Scientist: The target is a GCN5-related N-acetyltransferase from Bacillus methanolicus, with this sequence: MDLVPTLWKKDEFSISTEKSYLDMDVIFNFLNKESYWANGIPIEIVMESIKNTPLCFGIYKGDPTNGPAQLVGFGRVISDLSTFAYLADVFVLKPFRGLGLSKWLMSVYFSIGV

The starting antibody Fv, numbered sequentially along each chain, is: VH: QVQLVQSGAEVKKPGSSVKVSCKASGGSLSIYYISWVRQAPGQGLEWMGWILRLVGTTNYAQKFQGRVIITADESSNTAYMELNSLKSEDTAVYYCAKQASPSDSPDSKDPRYALDIWGQGTMVTVSS VL: DIVLTQTPLSLPVSLGDQASISCRSSQSLLRSDGTNLLHWYLQKPGQSPKLLIYKASNRFSGVPDRFSGSGSGTDFTLKISRVEAEDLGVYFCSQNAQGNRYTFGAGTKLELK

The two are predicted to dock like this:
Amino acid sequence: MDLVPTLWKKDEFSISTEKSYLDMDVIFNFLNKESYWANGIPIEIVMESIKNTPLCFGIYKGDPTNGPAQLVGFGRVISDLSTFAYLADVFVLKPFRGLGLSKWLMSVYFSIGV
Amino acid sequence: QVQLVQSGAEVKKPGSSVKVSCKASGGSLSIYYISWVRQAPGQGLEWMGWILRLVGTTNYAQKFQGRVIITADESSNTAYMELNSLKSEDTAVYYCAKQASPSDSPDSKDPRYALDIWGQGTMVTVSS
Amino acid sequence: DIVLTQTPLSLPVSLGDQASISCRSSQSLLRSDGTNLLHWYLQKPGQSPKLLIYKASNRFSGVPDRFSGSGSGTDFTLKISRVEAEDLGVYFCSQNAQGNRYTFGAGTKLELK
């Protein structure tokens, strides 16, 4: 009955806005150790940022609605859901780069109209 | 060091519900995945789901989806597992267990992703 | 769900023997960062499970060096170089390689001949 999709599929990959599918260890490890903008970020801050962000995207190898799926990318939308939106903390894990996944995330983000 | 202490044994009738508690001491449970794992008599271990309170998310094994509710209360530092519509097959020892956090150690020696601390277990017997 | 198959299911030993327990996974447990998310637990009679080996080959704090883990992808082994009485019990392998969702092997009972 919902007209707003929460799952997108392309080839073997999925994008979902369901926060319970997120693997916090993967997200923390990337932001803390590999990102240039969040190097050293405490895990509590990562968790609170996701809790307080209205829209978070996970990129998965597999389909998280139909079984376990491995998180391979992420992005979150900092927004008041009315006048401002900013896509932040975008990443794709190194083994999965070069497959157009970041571009696909951007197209999904624009398609939902925040 | 976090320690987990569970509520006492329970005897239940089929069709009823049980709610088992898991109180943490020595640190807040809020940044940890807290899993529930059960073991029927003479059987192996079966993961039921987890909660991550600080993010406000839960994840359940497919077998228990719709029957299990995992919650946590920050003020009492306690996690709970409620299992509904009990059957005799649900007779088991129920464990809570903490997953090691990435923040506990940043190097490769940390037990990250493993269930490093377990509660003592709670026997739930379902019989008419 | 990922199925873990342990062999043998029962392993009778004499004290001082070397013991070897296998865990085979229906899918690779190698995460995209190169980490094998396979763990080993020991459950002694009347006790909760206790972590022995995490991420395939790392001994947990306080675990004697007679315990070692090896393997990658789908095939993993736990070895005990010299079995002691305190090592008796049931050994479980476990994984959470996809979506941080756990499954366990059926267990291997290490018992005296």
């Amino acid at each position: 009955m919902d007209l707003v999709p929460t799952l997108w599929k392309k080839d073997e990959f999925s994008i979902s806005t369901e926060k319970s599918y997120l693997d916090m260890d993967v997200i923390f490890n990337f932001l803390n150790k590999e990102s240039y903008w969040a190097n050293g970020i405490p895990i509590e801050i990562v968790m609170e940022s996701i809790k307080n962000t209205p829209l978070c995207f996970g990129i998965y190898k597999g389909d998280p609605t139909n079984g376990p799926a491995q998180l391979v990318g992420f992005g979150r939308v900092i927004s008041d859901l009315s006048t401002f939106a900013y896509l932040a903390d975008v990443f794709v894990l190194k083994p999965f780069r070069g497959l157009g996944l970041s571009k696909w995330l951007m197209s999904v983000y624009f398609s939902i109209g925040v | 060091q976090v320690q987990l202490v569970q509520s006492g044994a329970e005897v239940k009738k089929p069709g009823s519900s049980v709610k088992v508690s898991c109180k943490a001491s020595g640190g807040s449970l809020s940044i940890y995945y807290i899993s529930w794992v059960r073991q029927a008599p003479g059987q192996g271990l079966e993961w039921m789901g987890w909660i991550l309170r600080l993010v406000g998310t839960t994840n359940y094994a497919q077998k228990f989806q719709g029957r299990v509710i995992i919650t946590a209360d920050e003020s009492s530092n306690t996690a709970y597992m409620e299992l509904n519509s009990l059957k005799s097959e649900d007779t088991a020892v129920y464990y809570c267990a903490k997953q090691a956090s990435p923040s506990d150690s940043p190097d490769s020696k940390d037990p990250r992703y493993a269930l490093d601390i377990w509660g003592q277990g709670t026997m739930v017997t379902v019989s008419s | 769900d990922i199925v873990l198959t342990q062999t043998p299911l029962s392993l009778p030993v004499s004290l001082g023997d070397q013991a070897s327990i296998s865990c085979r996974s229906s899918q690779s447990l190698l995460r995209s960062d190169g980490t094998n998310l396979l763990h080993w637990y020991l459950q002694k009679p009347g006790q909760s499970p206790k972590l022995l080996i995490y991420k395939a080959s790392n001994r947990f704090s306080g675990v004697p060096d007679r315990f070692s883990g090896s393997g990658s992808g789908t095939d993993f082994t736990l070895k005990i170089s010299r079995v002691e009485a305190e090592d008796l019990g049931v050994y479980f392998c476990s994984q959470n390689a996809q979506g941080n969702r756990y499954t366990f092997g059926a267990g291997t009972k290490l018992e005296l001949k």

Colleague: All structures and binding effects here are computed estimates, with no experimental test behind them.

Scientist: Heavy-chain H:Ser101 grazes the target's Ile43, and light-chain L:Gly99 makes a backbone hydrogen bond with its Ala69. How do H:Ser101→Gln and L:Gly99→Gln affect the predicted favourability of binding?

Colleague: It goes down. L:Gln99 hydrogen-bonds to the backbones of Pro64 and Ala69, but H:Gln101 finds no steady partner and H:Ile31 loses Met47. That lost hydrophobic contact may outweigh the gain.

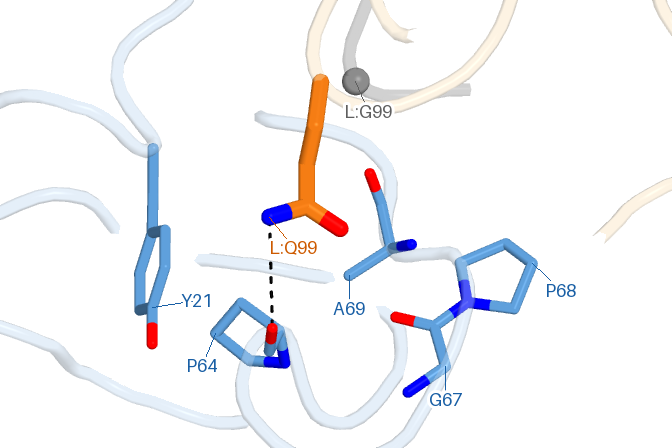
L:Gly99→Gln near Tyr21, Pro64 and Ala69, with the old side chain gray, the new one orange and target residues blue. Here and below, any dashes link polar atoms that lie close in one sampled model; the discussion ignores those that don't recur across predictions.

Scientist: H:Leu54 rests against Glu44, Met47 and Glu48, H:Ser103 brushes Phe28 and Ile43, and H:Tyr113 hydrogen-bonds to Asp23. After H:Leu54→Thr, H:Ser103→Glu and H:Tyr113→Phe, does predicted binding go down?

Colleague: Yes, sharply. The binder shifts, H:Thr54 misses Glu44, H:Glu103 holds nothing and H:Phe113 lacks the bonding hydroxyl. H:Ile31 and H:Leu52 also leave Met47. Polar replacements probably suit this hydrophobic patch poorly.

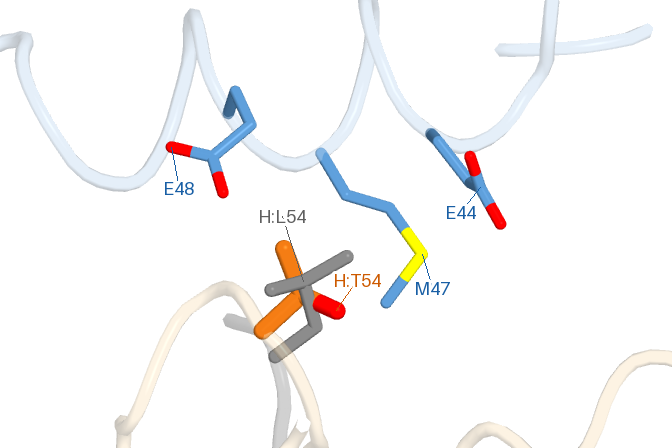
H:Leu54→Thr beside Glu44, Met47 and Glu48.

Scientist: H:Leu52 lies against Met24 and Met47, and L:Arg31 forms a salt bridge with Asp25. Do H:Leu52→Asn and L:Arg31→Lys improve modelled binding?

Colleague: No, they make it much worse. The mutant has no reliable pose, so its contacts cannot be read. Asparagine seems a poor partner for methionines, but either mutation could be responsible.

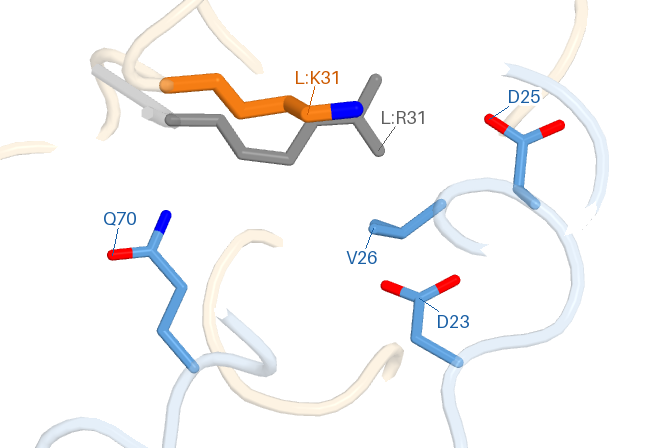
L:Arg31→Lys, laid onto the parent's pose, near Asp23, Asp25 and Gln70.

Scientist: H:Gly56 has no lasting contact with the target. True or false: H:Gly56→Asp would boost predicted affinity.

Colleague: False; it falls. H:Asp56 reaches Lys51, though without a salt bridge. The contacts don't explain the drop; perhaps CDR-H2 needs glycine's backbone freedom.

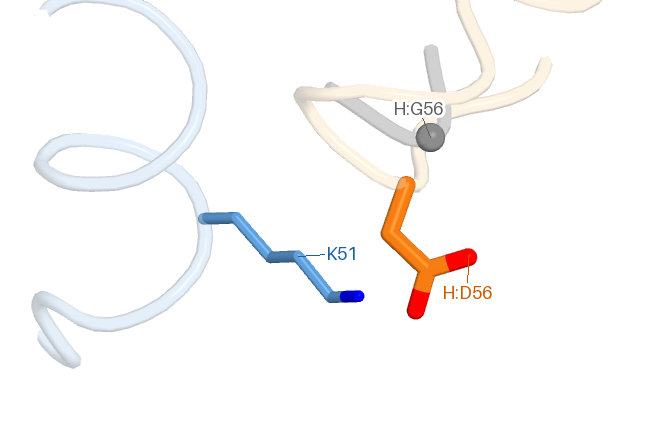
H:Gly56→Asp beside Lys51.

Scientist: H:Ser103 only skims Phe28 and Ile43. How does H:Ser103→Tyr change the expected affinity?

Colleague: It probably raises it, and this mutant becomes the parent. H:Tyr103 settles against Phe28, Ile43 and Met47 and hydrogen-bonds to Asp25, while H:Pro102 gives up Phe28 and Ile43. The ring likely fills a hydrophobic space that serine is too small for and glutamate too polar for.

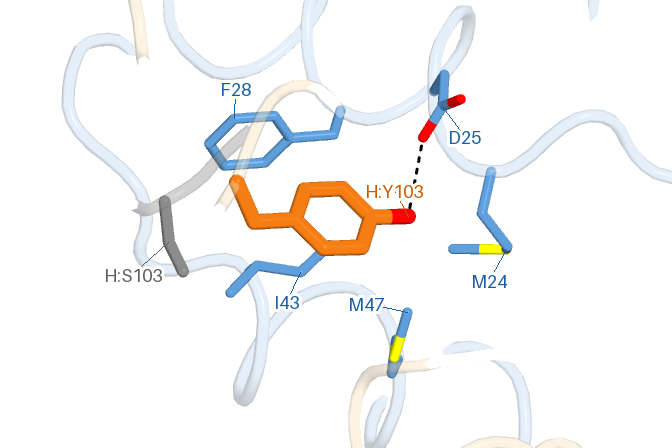
H:Ser103→Tyr among Met24, Asp25, Phe28, Ile43 and Met47.

Scientist: In this parent, H:Tyr33 hydrogen-bonds to the Leu22 backbone, H:Arg112 pairs with Asp25, and H:Tyr113 hydrogen-bonds to Asp23. What verdict do the predictions give H:Tyr33→Phe, H:Arg112→His and H:Tyr113→Phe?

Colleague: Neutral; binding is about flat and the parent stays. Both hydrogen bonds and the salt bridge go, though H:His112 still touches Asp25. These polar links may add little, since water competes for the same groups.

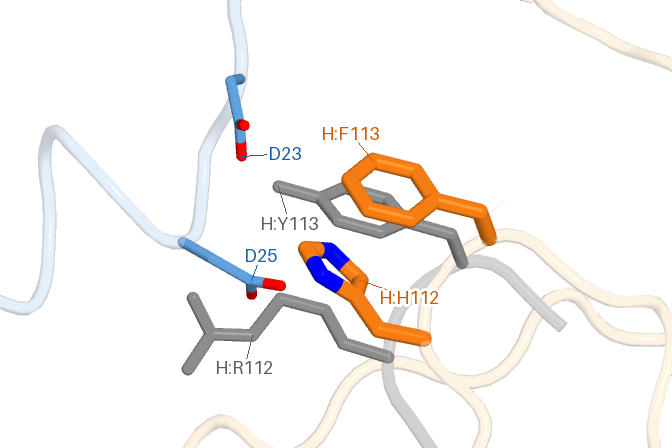
H:Arg112→His and H:Tyr113→Phe near Asp23 and Asp25.

Scientist: H:Leu54 covers Glu44, Met47 and Glu48, H:Tyr103 sits against Phe28, Ile43 and Met47, and L:Leu30 grazes Pro68. How do H:Leu54→Ser, H:Tyr103→Ser and L:Leu30→Val affect the computed favourability of binding?

Colleague: It drops. The pose moves, H:Ser54 keeps only Met47, H:Ser103 has no steady contact and L:Val30 just brushes Gln70. Shrinking two side chains around Met47 probably buries less surface, and one change undoes the earlier gain.

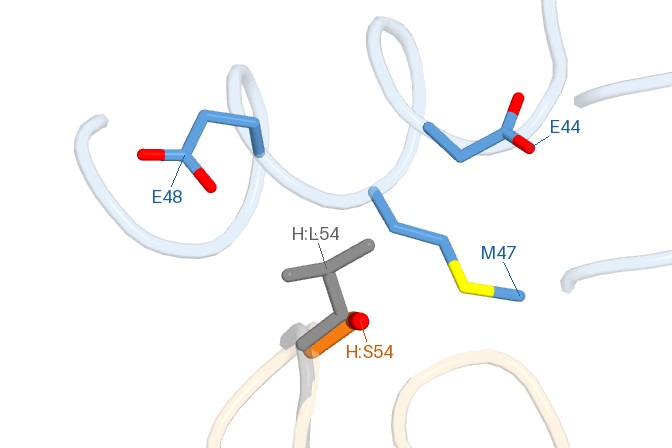
H:Leu54→Ser beside Glu44, Met47 and Glu48.

Scientist: H:Val55 touches Met47, while L:Arg31 now pairs with Asp23 and lies along Pro68, Ala69 and Gln70. With H:Val55→Ile and L:Arg31→Val, is binding predicted to weaken?

Colleague: Yes, it weakens. H:Ile55 adds Met24 and Ile50, but L:Val31 keeps only Gln70, and the neighbouring L:Ser32 and L:Asp33 lose Lys61 and Gln70. H:Arg112's salt bridge goes too. Valine may be too short to hold CDR-L1 against the target, though the mutations aren't separated.

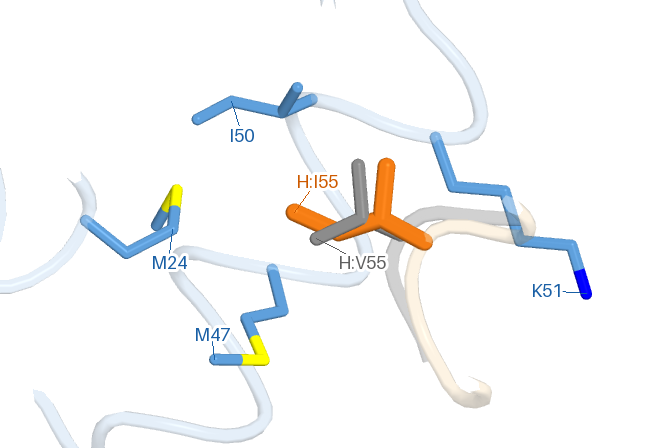
H:Val55→Ile among Met24, Met47, Ile50 and Lys51.

Scientist: H:Ile31 contacts Ile43, Glu44 and Met47, H:Arg53 sits near the like-charged Lys51, and L:Ser32 touches Lys61 and hydrogen-bonds to Gln70. Do H:Ile31→Leu, H:Arg53→Ser and L:Ser32→Arg improve predicted binding?

Colleague: No, it gets far worse. H:Ser53 removes one pairing of positive charges, but L:Arg32 creates another with Lys61, despite touching Phe96. H:Leu31 retains only Glu44, and L:Arg31 loses Pro68 and Ala69. Repulsion and poorer packing may both contribute.

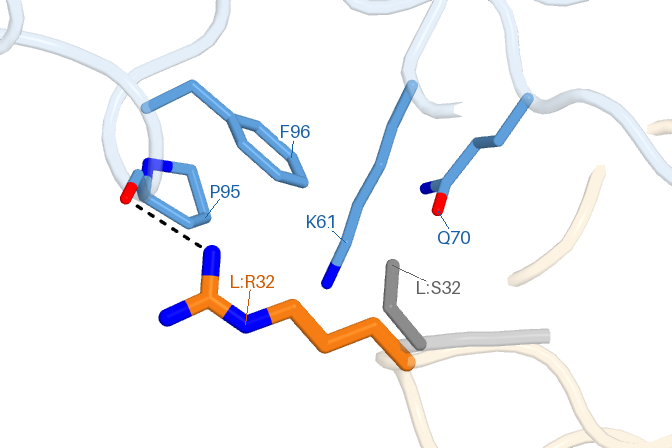
L:Ser32→Arg, with the parent laid onto the new pose, near Lys61, Gln70 and Phe96.

Scientist: H:Val55 rests on Met47, and L:Gln98 runs along Thr65, Asn66 and Gly67, hydrogen-bonding to the Thr65 backbone. True or false: H:Val55→Trp with L:Gln98→Ser would raise modelled affinity.

Colleague: False; it falls a long way. H:Trp55 spreads from Lys19 and Met24 to Ile50 and Lys51, while L:Ser98 holds only Gly67. The indole may crowd the site, or the glutamine's reach may be missed. As with isoleucine here, extra contacts don't guarantee a better mutant.

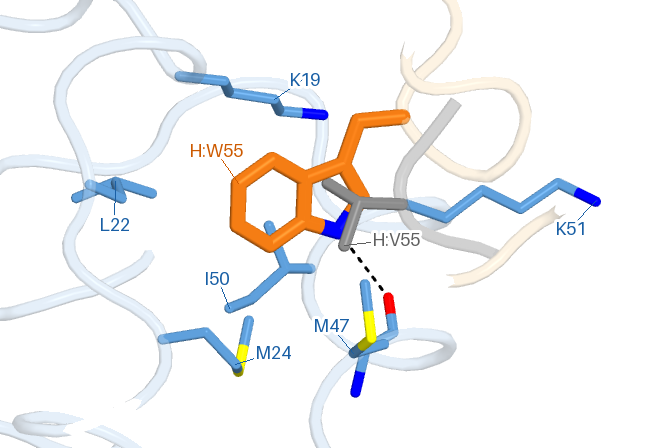
H:Val55→Trp among Lys19, Leu22, Met24, Met47, Ile50 and Lys51.

Scientist: H:Pro102 touches Asp25, and H:Ser108 has no steady partner. How do H:Pro102→Val and H:Ser108→Tyr change predicted affinity?

Colleague: They probably raise it, and both carry into the new parent. H:Val102 makes a backbone hydrogen bond to Asp25, plausibly through the amide hydrogen that proline lacks, and H:Tyr108 lies against Lys33. Either could supply the gain, which comes despite H:Arg112 losing its salt bridge.

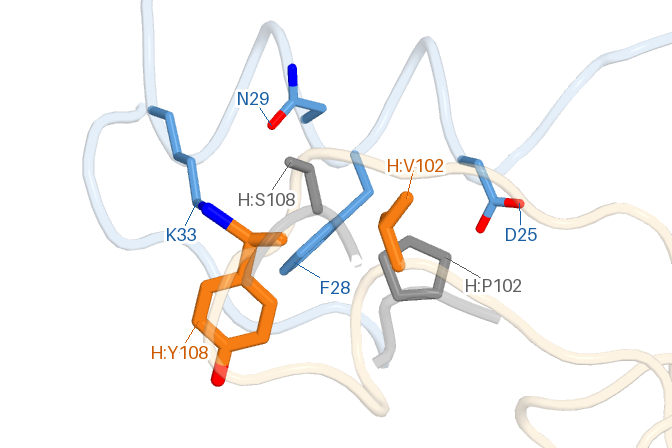
H:Pro102→Val and H:Ser108→Tyr near Asp25, Phe28, Asn29 and Lys33.

Scientist: Neither H:Pro106 nor H:Arg112 now holds the target. What is the computed verdict on H:Pro106→Ser and H:Arg112→Thr?

Colleague: Neutral; binding is roughly level, so neither is kept. The replacements make no steady contact either, although H:Val102 picks up Asn29. Side chains that don't engage the target presumably have little to lose.

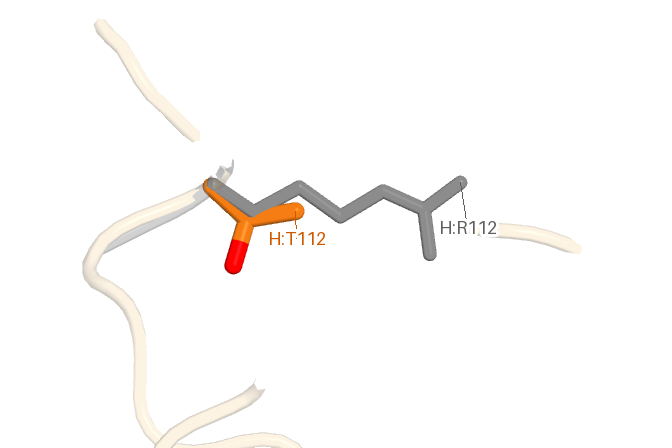
H:Arg112→Thr, with no target residue close enough to draw.

Scientist: H:Arg53 remains close to Lys51, and H:Ser101 brushes Asp25. How do H:Arg53→Leu and H:Ser101→Ala affect the predicted favourability of binding?

Colleague: It is essentially unaffected, and the parent stands. H:Leu53 grazes Lys51, H:Ala101 still brushes Asp25, and H:Val55 gains Met24. Removing the positive charge brings no evident benefit, so that repulsion is probably mild.

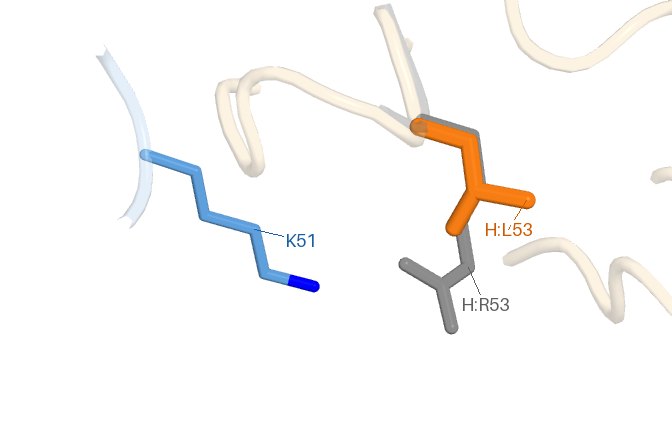
H:Arg53→Leu beside Lys51.

Scientist: L:Gly99 now makes only glancing contact with Pro64. After L:Gly99→Ala, does expected binding go down?

Colleague: No, it stays about level, and the glycine remains. L:Ala99 meets Tyr21, and H:Val55 gains Met24. The methyl group fits, but probably buries too little to matter alone.

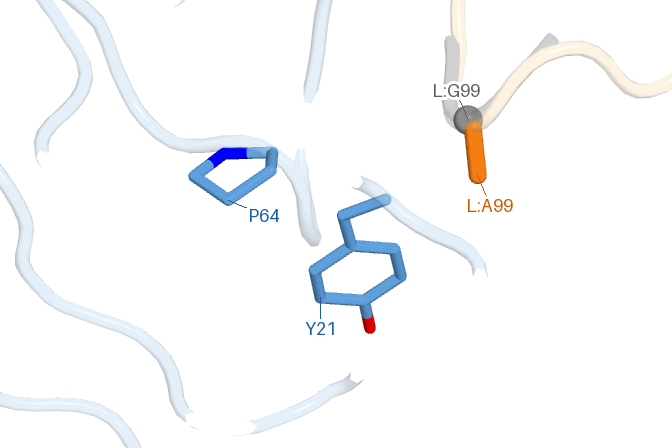
L:Gly99→Ala near Tyr21 and Pro64.

Scientist: H:Tyr33 hydrogen-bonds to the Leu22 backbone, and H:Leu54 lies across Glu44, Met47 and Glu48. Do H:Tyr33→Val and H:Leu54→Phe improve computed binding?

Colleague: No, they make it much worse. Neither new residue holds the target, H:Tyr103 loses Phe28 and H:Tyr108 loses Lys33. Since an earlier mutant tolerates H:Phe33, losing that ring may matter more than losing its hydroxyl. Phenylalanine may also be too bulky in H:Leu54's place.

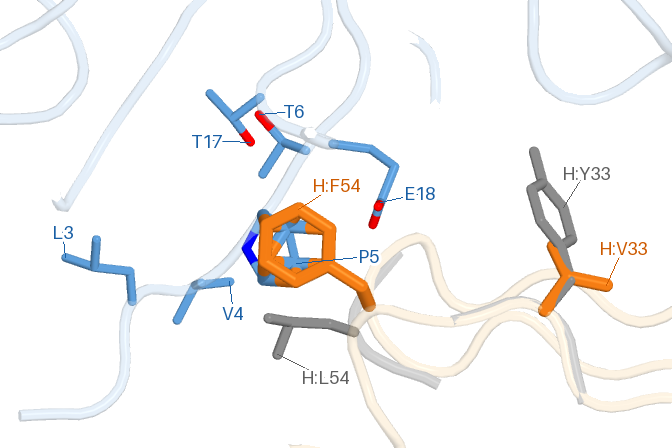
H:Leu54→Phe and H:Tyr33→Val, with the parent laid onto the new pose, near Leu3, Val4, Pro5, Thr6, Thr17 and Glu18.

Scientist: H:Arg112 has no steady partner, L:Ser28 skims Pro68 and L:Gly99 skims Pro64. True or false: H:Arg112→Thr, L:Ser28→Tyr and L:Gly99→Ala would boost predicted affinity.

Colleague: True, it rises, and all three are kept. H:Thr112 holds nothing, L:Tyr28 only skims Pro68 and L:Ala99 meets Tyr21. H:Tyr108 leaves Lys33, but H:Ser105 and H:Lys109 gain backbone hydrogen bonds to Lys33 and Asn29, suggesting that CDR-H3 seats better. The threonine and alanine each appear in neutral mutants, so the gain may come from L:Tyr28 or the combination; the contacts don't settle it.

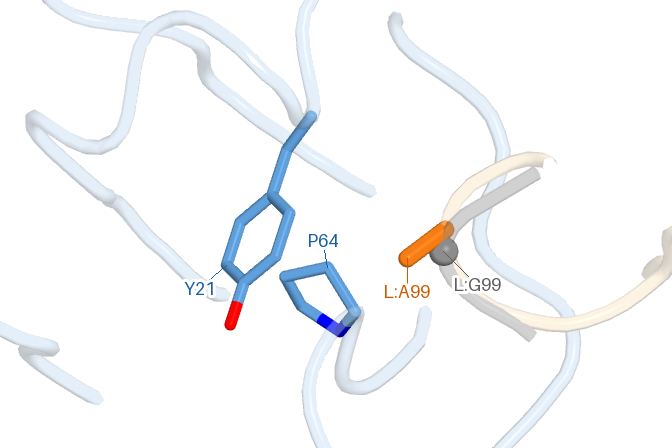
L:Gly99→Ala near Tyr21 and Pro64.

Scientist: Which design is best overall?

Colleague: That last mutant, predicted to bind far better than the start, with a confidently modelled interface. It carries H:Pro102→Val, H:Ser103→Tyr, H:Ser108→Tyr, H:Arg112→Thr, L:Ser28→Tyr and L:Gly99→Ala.

Its sequence is: VH: QVQLVQSGAEVKKPGSSVKVSCKASGGSLSIYYISWVRQAPGQGLEWMGWILRLVGTTNYAQKFQGRVIITADESSNTAYMELNSLKSEDTAVYYCAKQASVYDSPDYKDPTYALDIWGQGTMVTVSS VL: DIVLTQTPLSLPVSLGDQASISCRSSQYLLRSDGTNLLHWYLQKPGQSPKLLIYKASNRFSGVPDRFSGSGSGTDFTLKISRVEAEDLGVYFCSQNAQANRYTFGAGTKLELK

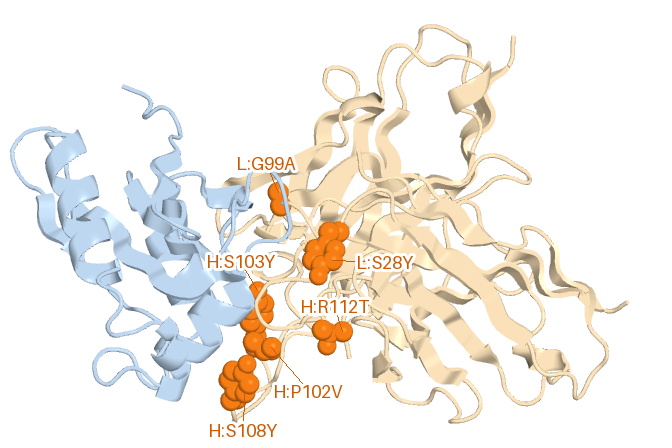
The final complex, with the target pale blue, the binder pale orange and side chains that differ from the start as orange spheres.

Scientist: So what does this target want from a binder?

Colleague: The predictions favour hydrophobic cover over the helical patch of Met24, Phe28, Ile43 and Met47. An aromatic ring at H:103 is the only gain traced to a single mutation. Around it, they favour the moderate aliphatic side chains of H:Ile31, H:Leu52, H:Leu54 and H:Val55, and probably a ring at H:33.

Next to that patch, they favour a CDR-H3 whose backbone can hydrogen-bond to Asp25, Asn29 and Lys33, here with H:Val102 and H:Tyr108. On the light chain, the long polar L:Arg31 and L:Gln98 follow the target from Asn66 to Gln70, with small L:Ser32 beside Lys61. H:Arg53, H:Arg112 and the hydroxyls of H:Tyr33 and H:Tyr113 look more dispensable.

They disfavour aspartate at H:56. On weaker evidence, because the mutations come in groups, they also argue against polar replacements around Met47, bulky rings at H:54 or H:55, shorter side chains at L:31 or L:98, and a positive charge facing Lys61.